Mutations in a minibinder against a Xanthomonadaceae LEA-2 domain protein

The surface that the binder covers is a short, largely nonpolar helix on the target, together with the loops and strand residues beside it. The target is a late embryogenesis abundant protein LEA-2 subgroup domain-containing protein from Xanthomonadaceae, and the binder is a helical minibinder of 91 residues. All structures and outcomes described here are computed predictions, and none has been tested in the laboratory.

Target sequence: MKHALKLSLAATALALLAACGTGAKRVSPPSAAIQQLTVQANGDWTVDLRLHNFSSVSMRFDSVRLEVSVDEHTAGTLNATPAISIGPTAADVVKVSLKPEGMARIAVADALAGRRSLSYRLQGKVSATPEGASKPREFKVDDRSQLNPAPGLEGVLR

Starting binder sequence: MSMPSIDEIEAEGIRRGESPEQRRKRNKILLKAYQFALKDTKEKIKETKKLLKKASPKEKKARKEYKKDLKELYEFRDWLKEQIKRTKKLL

Structure prediction before any mutation:
Amino acid sequence: MKHALKLSLAATALALLAACGTGAKRVSPPSAAIQQLTVQANGDWTVDLRLHNFSSVSMRFDSVRLEVSVDEHTAGTLNATPAISIGPTAADVVKVSLKPEGMARIAVADALAGRRSLSYRLQGKVSATPEGASKPREFKVDDRSQLNPAPGLEGVLR
Amino acid sequence: MSMPSIDEIEAEGIRRGESPEQRRKRNKILLKAYQFALKDTKEKIKETKKLLKKASPKEKKARKEYKKDLKELYEFRDWLKEQIKRTKKLL
């Protein structure tokens, strides 16, 4: 199993090198997902935002500005300056606070209370700087998924 | 944009076999959400009224949008007040 994975990664690396005159590095748009949403005691949300670097190089994530919708209700904008580097094909998490708009607030409460799935959408822009580059790149993001109430954790969707 | 009322949510919970304690816990969660949403909606009404008052009469499109926003905010505020009232009766 682990040797097969290492061989698969090596084969991918060799294919990239074979393609590589002067263009071996590939910078690809990242994706964003909600790893966890927590409703705070004051009604605000903590969003554990998962950023996935699909590039073949490390990327330092400089800024995030993403509109959040839940069950088609606009919740607001996640703004962060993560200042973290994420390795090739890897992901990491940043915590972002959000004061949700009223209908989104109710949609989350309804999902938690009814123990049902909640659909979400993240749409906006991420700025990241590739390792070895002098300038950041801006990427559009539009990602959708679902969250479920976390068993045993009050006020938590994941 | 239509959301189920608290009475519809309660009826669905009964159909799904929720115990009285599960329904009370759910209704407490929803009550807090309605109350936070009401506070936020009242603040948005105040802000939108200020924008409408500040807008030039010549900015017809912007003023029309603010008036539309206010109508929707007033409707949501009234709906939230009713949900809060009904939810408190179920606790």

In the starting design, the binder's second helix lies along the target helix. Binder Ala33, Tyr34 and Ala37 gather around target Ile106, joined by Met3 from the N-terminal loop and Phe76 from the third helix. At one end of the site, binder Phe36 rests against target Asn42, Gly43 and Arg105, and binder Asp40 forms salt bridges with target Lys99 and Arg105. Toward the other, binder Arg26, Ile29 and Leu30 cover target Ala109, Asp110 and Ala113. All mutations are in the binder. Each candidate is made from and compared with the reference, the best design so far, which is initially the starting design.

Candidate 1 changes arginine 16 to serine and lysine 44 to tyrosine, and the result is a large predicted loss. In the reference, Arg16 in the first helix donates a hydrogen bond to the backbone of target Gly114, while Lys44 in the second only grazes target Glu101. The candidate cannot be placed reliably on the target, so its contacts are unknown. Serine is probably too short to reach Gly114, although the tyrosine may also contribute.

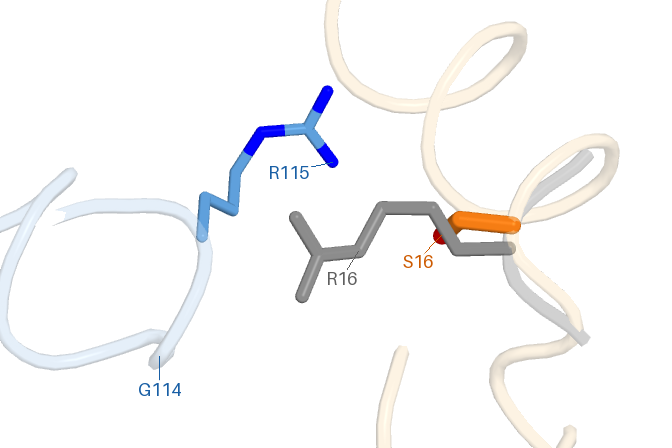
Arginine 16 to serine beside target Gly114 and Arg115, with the old side chain in gray, the new one in orange and target residues in blue. Here and below, any dashes link polar atoms that lie close in one sampled model; some don't hold up in repeat predictions, and the text doesn't count them.

Candidate 2 combines alanine 33 to tryptophan with alanine 37 to leucine, and predicted affinity decreases sharply. Both alanines face the target from the second helix, Ala33 against target Ile106 and Ala37 against Gly102 and Ile106. No dependable binding arrangement emerges with the larger residues. Alanine lets helices approach closely, so added bulk at either position plausibly holds them apart.

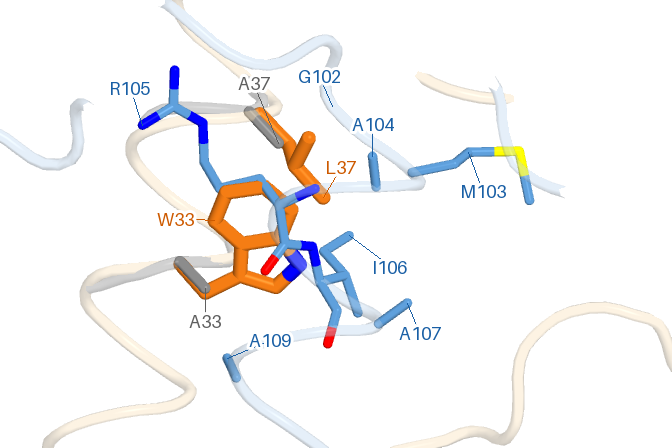
Alanine 33 to tryptophan and alanine 37 to leucine, overlaid on the reference pose near target Gly102, Arg105, Ile106 and Ala109.

Candidate 3, with arginine 16 to glutamate and leucine 80 to proline, underperforms in silico by a wide margin. Its position on the target is uncertain. Glutamate cannot donate the hydrogen bond that Arg16 gives to target Gly114. Leu80 has only marginal contact with target Ile106, but it lies within the third helix, which proline is likely to distort. Either effect could account for the loss.

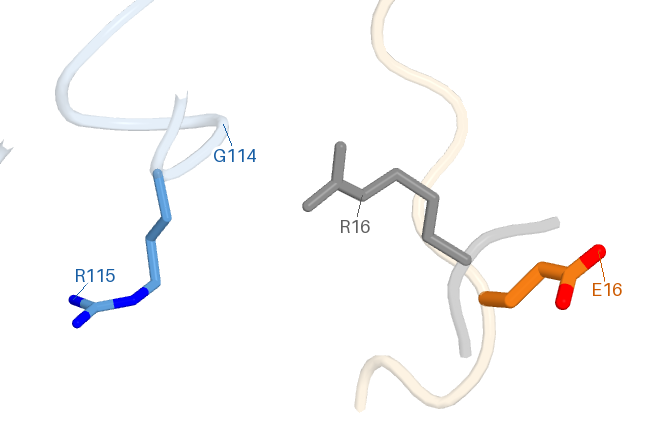
Arginine 16 to glutamate, with target Gly114 and Arg115.

Candidate 4 changes leucine 30 to methionine and tyrosine 34 to asparagine, giving a predicted loss. Met30 keeps the leucine's packing against target Ala109 and Asp110 and also reaches Ala113. Asn34, however, hardly meets target Ile106, on which the tyrosine rests in the reference. The contacts suggest position 34 as the cause, since a short polar amide covers an isoleucine much less well than an aromatic ring does.

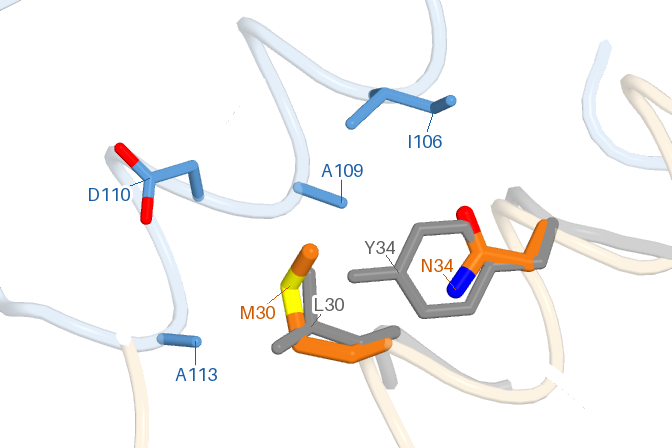
Leucine 30 to methionine and tyrosine 34 to asparagine, with target Ile106, Ala109, Asp110 and Ala113.

Candidate 5 carries isoleucine 9 to valine, glutamate 18 to aspartate, alanine 33 to valine and lysine 44 to isoleucine, and predicted affinity decreases greatly. In the reference, binder Ile9, Glu18 and Lys44 merely brush target Asp110, Ala113 and Glu101, respectively, whereas Ala33 sits directly against target Ile106. A branched valine in that close space is a reasonable suspect, but the candidate yields no trustworthy complex and the four mutations cannot be separated.

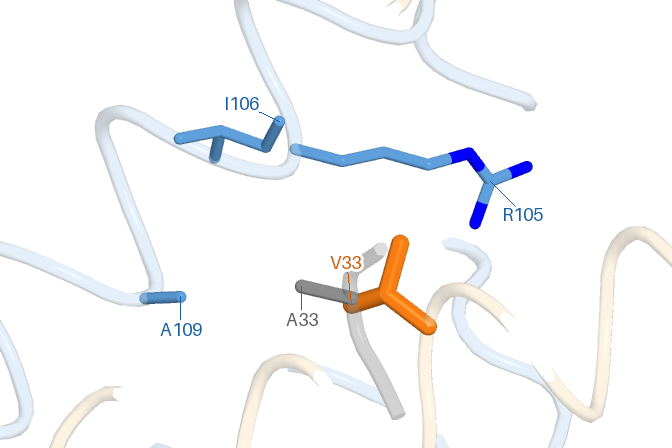
Alanine 33 to valine, facing target Arg105, Ile106 and Ala109.

Candidate 6 pairs leucine 30 to methionine with alanine 37 to serine, and it outperforms the reference in silico. Met30 lies against target Ala109 and Asp110, as the leucine does. Ser37 stays against target Gly102 and adds a hydrogen bond to its backbone, though it no longer packs against Ile106 in this model. Glycine leaves the backbone accessible, and serine offers it a hydroxyl with little extra bulk. That bond is a plausible source of the gain, but neither mutation is tested alone. Both are carried forward in the new reference.

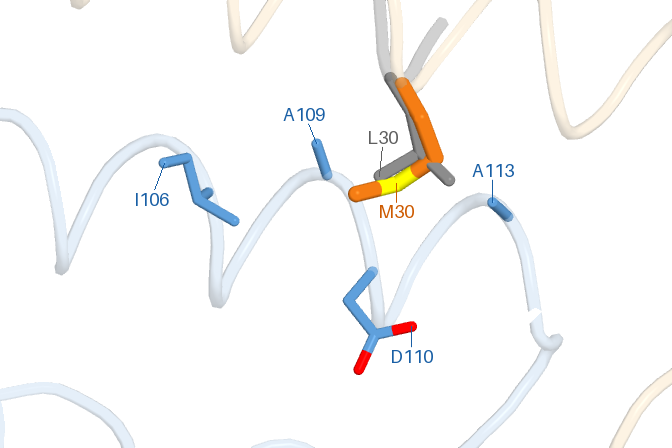
Leucine 30 to methionine, with target Ile106, Ala109, Asp110 and Ala113.

Candidate 7 changes isoleucine 9 to tryptophan and phenylalanine 76 to aspartate, and a large predicted loss follows. Trp9 in the first helix gains a hydrogen bond to target Asp110 and packs against Asp110 and Gly114. Asp76, in contrast, has no lasting contact with the target, whereas Phe76 covers target Gly102, Met103 and Ile106. A carboxylate is poorly suited to that nonpolar patch, and losing the ring appears to outweigh anything the tryptophan adds.

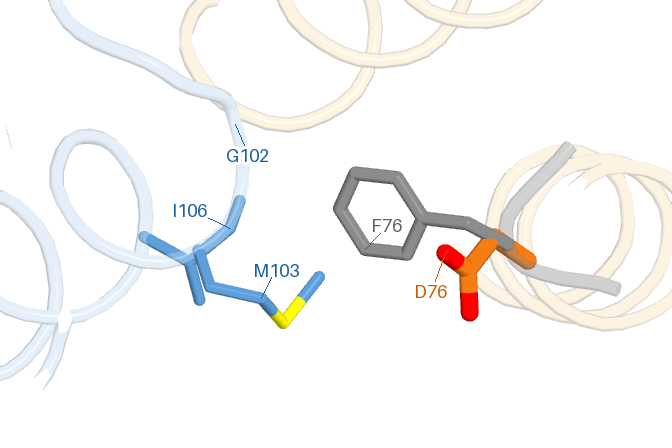
Phenylalanine 76 to aspartate, with target Gly102, Met103 and Ile106.

Candidate 8 combines methionine 3 to isoleucine, glutamate 18 to arginine, tyrosine 34 to leucine and phenylalanine 76 to alanine, and it underperforms heavily in silico. Ile3 retains the contacts that Met3 now makes with target His73, Met103 and Ile106, and Leu34 still meets Ile106. Ala76 no longer reaches the nonpolar patch, however, and Arg18 brings a positive charge close to target Arg115. Both are plausible costs. A new salt bridge from binder Arg26 to target Asp110 and packing of binder Trp79 against target Met103 do not compensate.

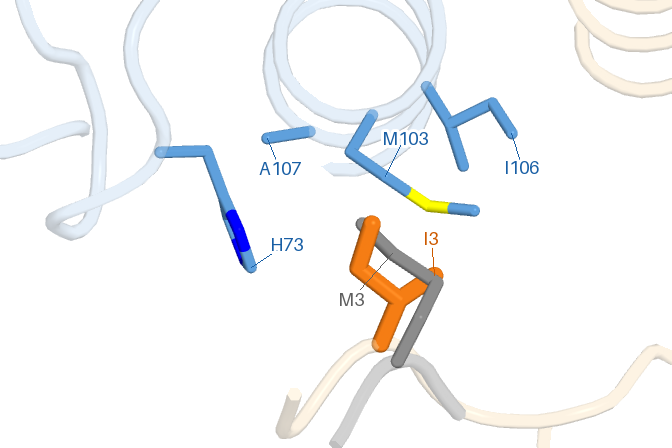
Methionine 3 to isoleucine, with target His73, Met103, Ile106 and Ala107.

Candidate 9 introduces proline 4 to glycine, methionine 30 to leucine, serine 37 to methionine and lysine 89 to alanine, with a steep decrease in predicted affinity. The modelled complex is too uncertain to interpret. In the reference, Pro4 only skims target Asp110 and Lys89 makes no persistent contact, while leucine at position 30 simply restores the starting residue. Met37 is the likeliest cause, because it removes the hydroxyl that bonds to target Gly102 and puts a long side chain where the helices run close together.

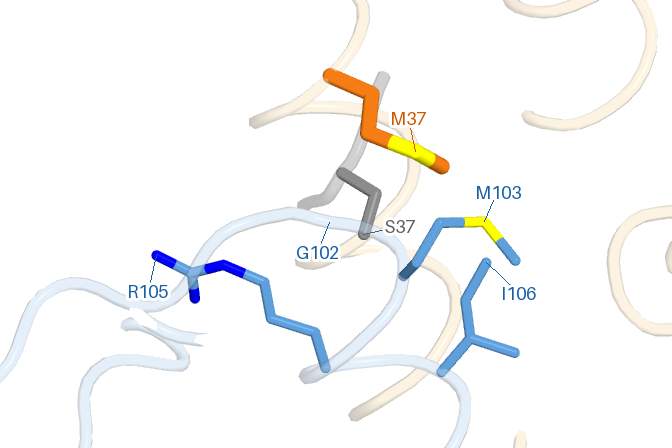
Serine 37 to methionine, with target Gly102, Met103, Arg105 and Ile106.

Candidate 10 changes methionine 3 to arginine, methionine 30 to leucine, phenylalanine 36 to isoleucine and aspartate 78 to lysine, and the predicted loss is large. Arg3 keeps target Met103 but gives up His73 and Ile106, and Ile36 keeps target Arg105 but gives up Asn42 and Gly43. Binder Ser37 also loses its packing against target Gly102. Leu30 preserves the existing contacts, and position 78 stays out of the interface. The loss probably reflects a charged residue on a nonpolar surface at position 3, a side chain with less reach at position 36, or both.

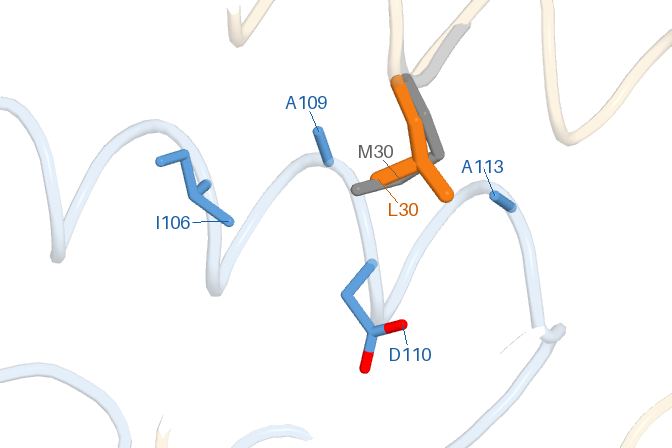
Methionine 30 to leucine, with target Ile106, Ala109, Asp110 and Ala113.

Candidate 11, with phenylalanine 36 to lysine and lysine 44 to tyrosine, strongly underperforms in silico. It settles into no reliable position on the target. Lys36 removes the ring that spans target Asn42, Gly43 and Arg105, and it would put a positive charge beside that arginine. This is a credible explanation, although Tyr44 also appears in candidate 1 and cannot be cleared.

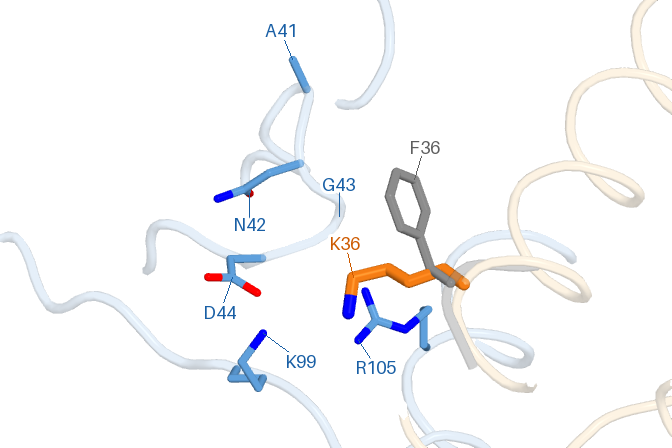
Phenylalanine 36 to lysine, overlaid on the reference pose near target Asn42, Gly43, Lys99 and Arg105.

Candidate 12 changes arginine 16 to methionine and phenylalanine 36 to tyrosine, and predicted affinity decreases. Tyr36 preserves the ring's packing against target Asn42, Gly43 and Arg105 and adds a hydrogen bond to the backbone of target Ala41. Met16 loses the hydrogen bond to target Gly114 and finds no stable contact in its place. The arginine therefore seems useful, while the effect of the tyrosine alone remains unknown.

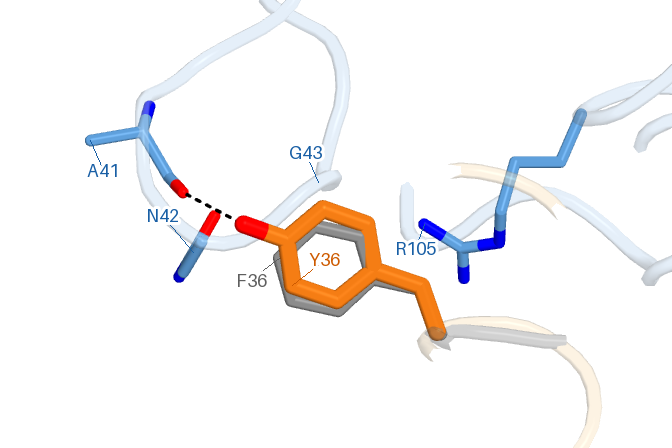
Phenylalanine 36 to tyrosine, with target Ala41, Asn42, Gly43 and Arg105.

Candidate 13 pairs tyrosine 34 to aspartate with aspartate 40 to glutamate, producing a large predicted loss. Its contacts cannot be assigned with confidence. Asp34 would replace the aromatic cover on target Ile106 with a charge, which fits the loss seen with asparagine there in candidate 4. Glu40 keeps the charge that pairs with target Arg105 in the reference, but its extra length could disturb that salt bridge.

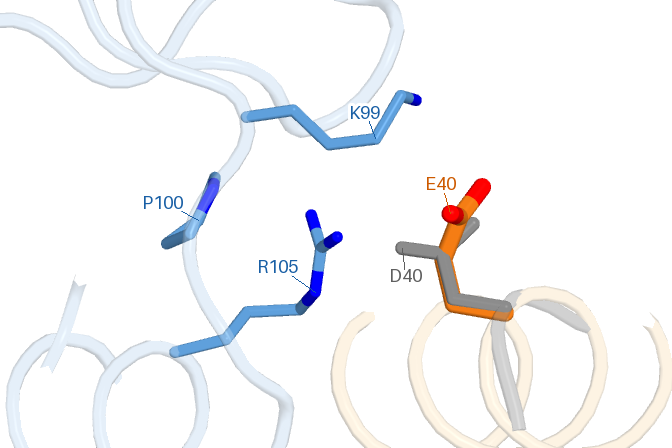
Aspartate 40 to glutamate, overlaid on the reference pose near target Lys99, Pro100 and Arg105.

Candidate 14 carries alanine 33 to isoleucine and lysine 44 to leucine, and predicted affinity decreases sharply. In this reference Ala33 lightly touches target Arg105, Ile106 and Ala109, and the candidate has no well-defined placement. Tryptophan, valine and isoleucine at position 33 all accompany large losses, which suggests that there is little room despite the light contact. Each comes with other mutations, so this remains an inference.

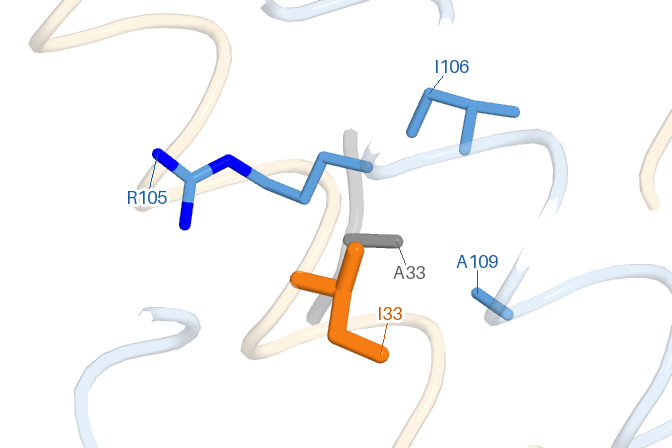
Alanine 33 to isoleucine, facing target Arg105, Ile106 and Ala109.

Candidate 15 combines serine 2 to glycine, methionine 3 to leucine, lysine 44 to glutamate and leucine 80 to valine, and the result is a predicted gain. Leu3 holds target His73, Met103 and Ile106 and adds Ala107, so its branched nonpolar side chain may fit this patch better. The other changes in contact are faint. Gly2 brushes target His73, Glu44 loses the lysine's slight contact with target Glu101, and Val80 remains at the fringe of target Ile106. No single mutation can be credited, and all four pass into the new reference.

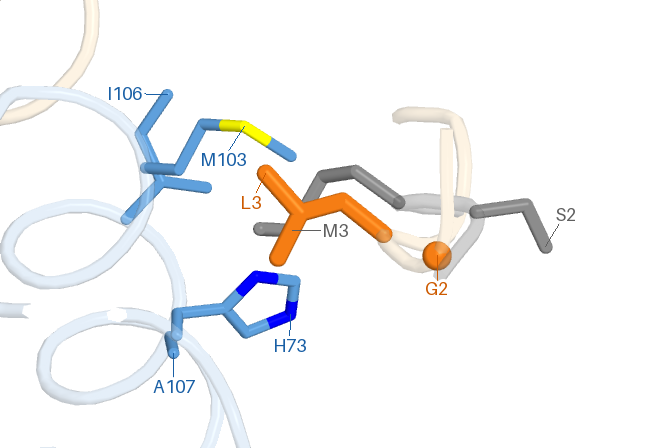
Methionine 3 to leucine and serine 2 to glycine, with target His73, Met103, Ile106 and Ala107.

Candidate 16 changes leucine 3 to arginine and phenylalanine 36 to isoleucine, and it underperforms in silico by a large margin. Arg3 retains only target Met103, and Ile36 only target Arg105. The effect spreads, as binder Met1 leaves target Met103 and binder Ser37 loses both its hydrogen bond and its packing at target Gly102. This pair, also present in candidate 10, is thus enough for a large predicted loss, perhaps because these positions help seat the binder as a whole.

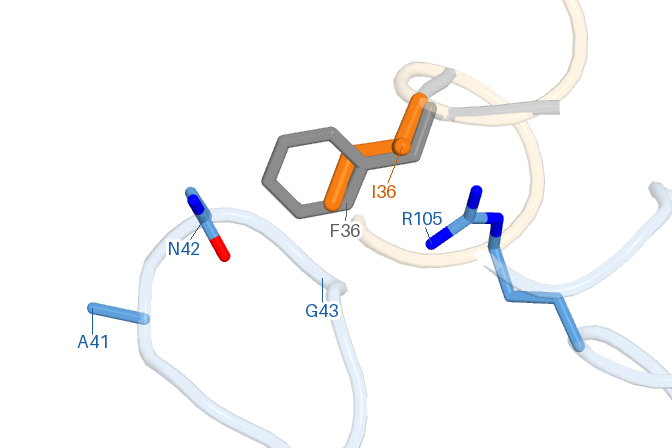
Phenylalanine 36 to isoleucine, with target Ala41, Asn42, Gly43 and Arg105.

Candidate 17 introduces proline 4 to lysine and isoleucine 29 to leucine, and predicted affinity increases. Leu29 rests against target Ala113 alone, whereas the isoleucine also meets Ala109, and Lys4 sits near the like charge of target Arg116. Elsewhere, binder Arg16 gains a hydrogen bond to the backbone of target Ala113, and binder Glu12 approaches the like charge of target Asp110. These mixed contacts do not readily explain the gain, though the new bond or leucine's greater preference for helices may help. Both mutations are kept, and this candidate becomes the reference.

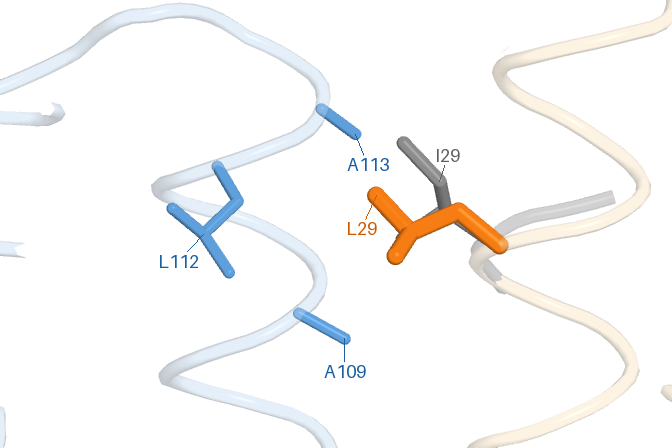
Isoleucine 29 to leucine, with target Ala109, Leu112 and Ala113.

Candidate 18 changes lysine 32 to glutamate and aspartate 78 to lysine, and predicted affinity is essentially unchanged. Position 32 in the second helix only grazes target Ala41 with either side chain, and position 78 in the third has no sustained contact. Both charge reversals appear to lie too far toward the periphery to matter, and neither is carried forward.

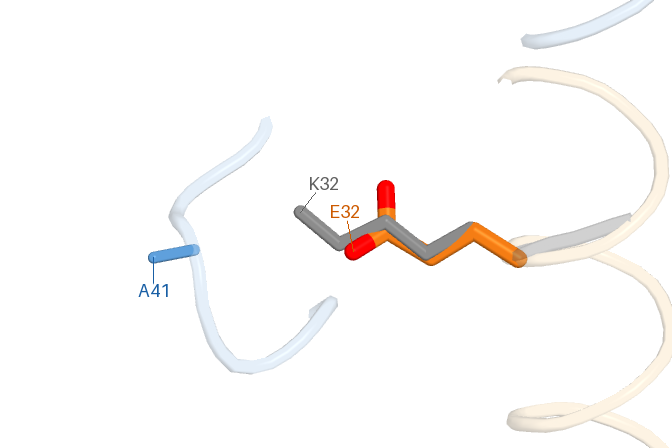
Lysine 32 to glutamate, beside target Ala41.

The best design overall is candidate 17, which shows a large predicted gain over the start and a confidently modelled interface. It carries serine 2 to glycine, methionine 3 to leucine, proline 4 to lysine, isoleucine 29 to leucine, leucine 30 to methionine, alanine 37 to serine, lysine 44 to glutamate and leucine 80 to valine.

Final binder sequence: MGLKSIDEIEAEGIRRGESPEQRRKRNKLMLKAYQFSLKDTKEEIKETKKLLKKASPKEKKARKEYKKDLKELYEFRDWVKEQIKRTKKLL

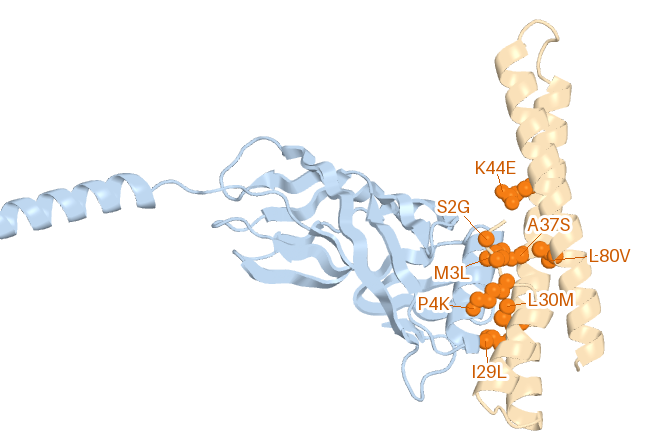
The whole final complex, with the target in pale blue, the binder in pale orange and the side chains that differ from the start as orange spheres.

Against this target, the predictions favor a binder that surrounds target Met103 and Ile106 with nonpolar side chains, here Leu3 and the rings of Tyr34 and Phe76. Where the helices meet, they favor small residues, with alanine at binder position 33 and, at position 37, a serine that can bond to the backbone of target Gly102. One end of the site suits an aromatic ring at binder position 36, over target Asn42, Gly43 and Arg105, and an aspartate at position 40 to pair with target Lys99 and Arg105. The other suits binder Leu29 and Met30 over the stretch from target Ala109 to Ala113, with binder Arg16 donating a hydrogen bond to the nearby target backbone.

The predictions disfavor designs with bulk at binder position 33 or 37, arginine at position 3, replacement of Arg16, loss of the ring at position 34, 36 or 76, or proline within the third helix. Because every candidate carries several mutations, these preferences are inferred from combinations, and they are firmest where different candidates point the same way.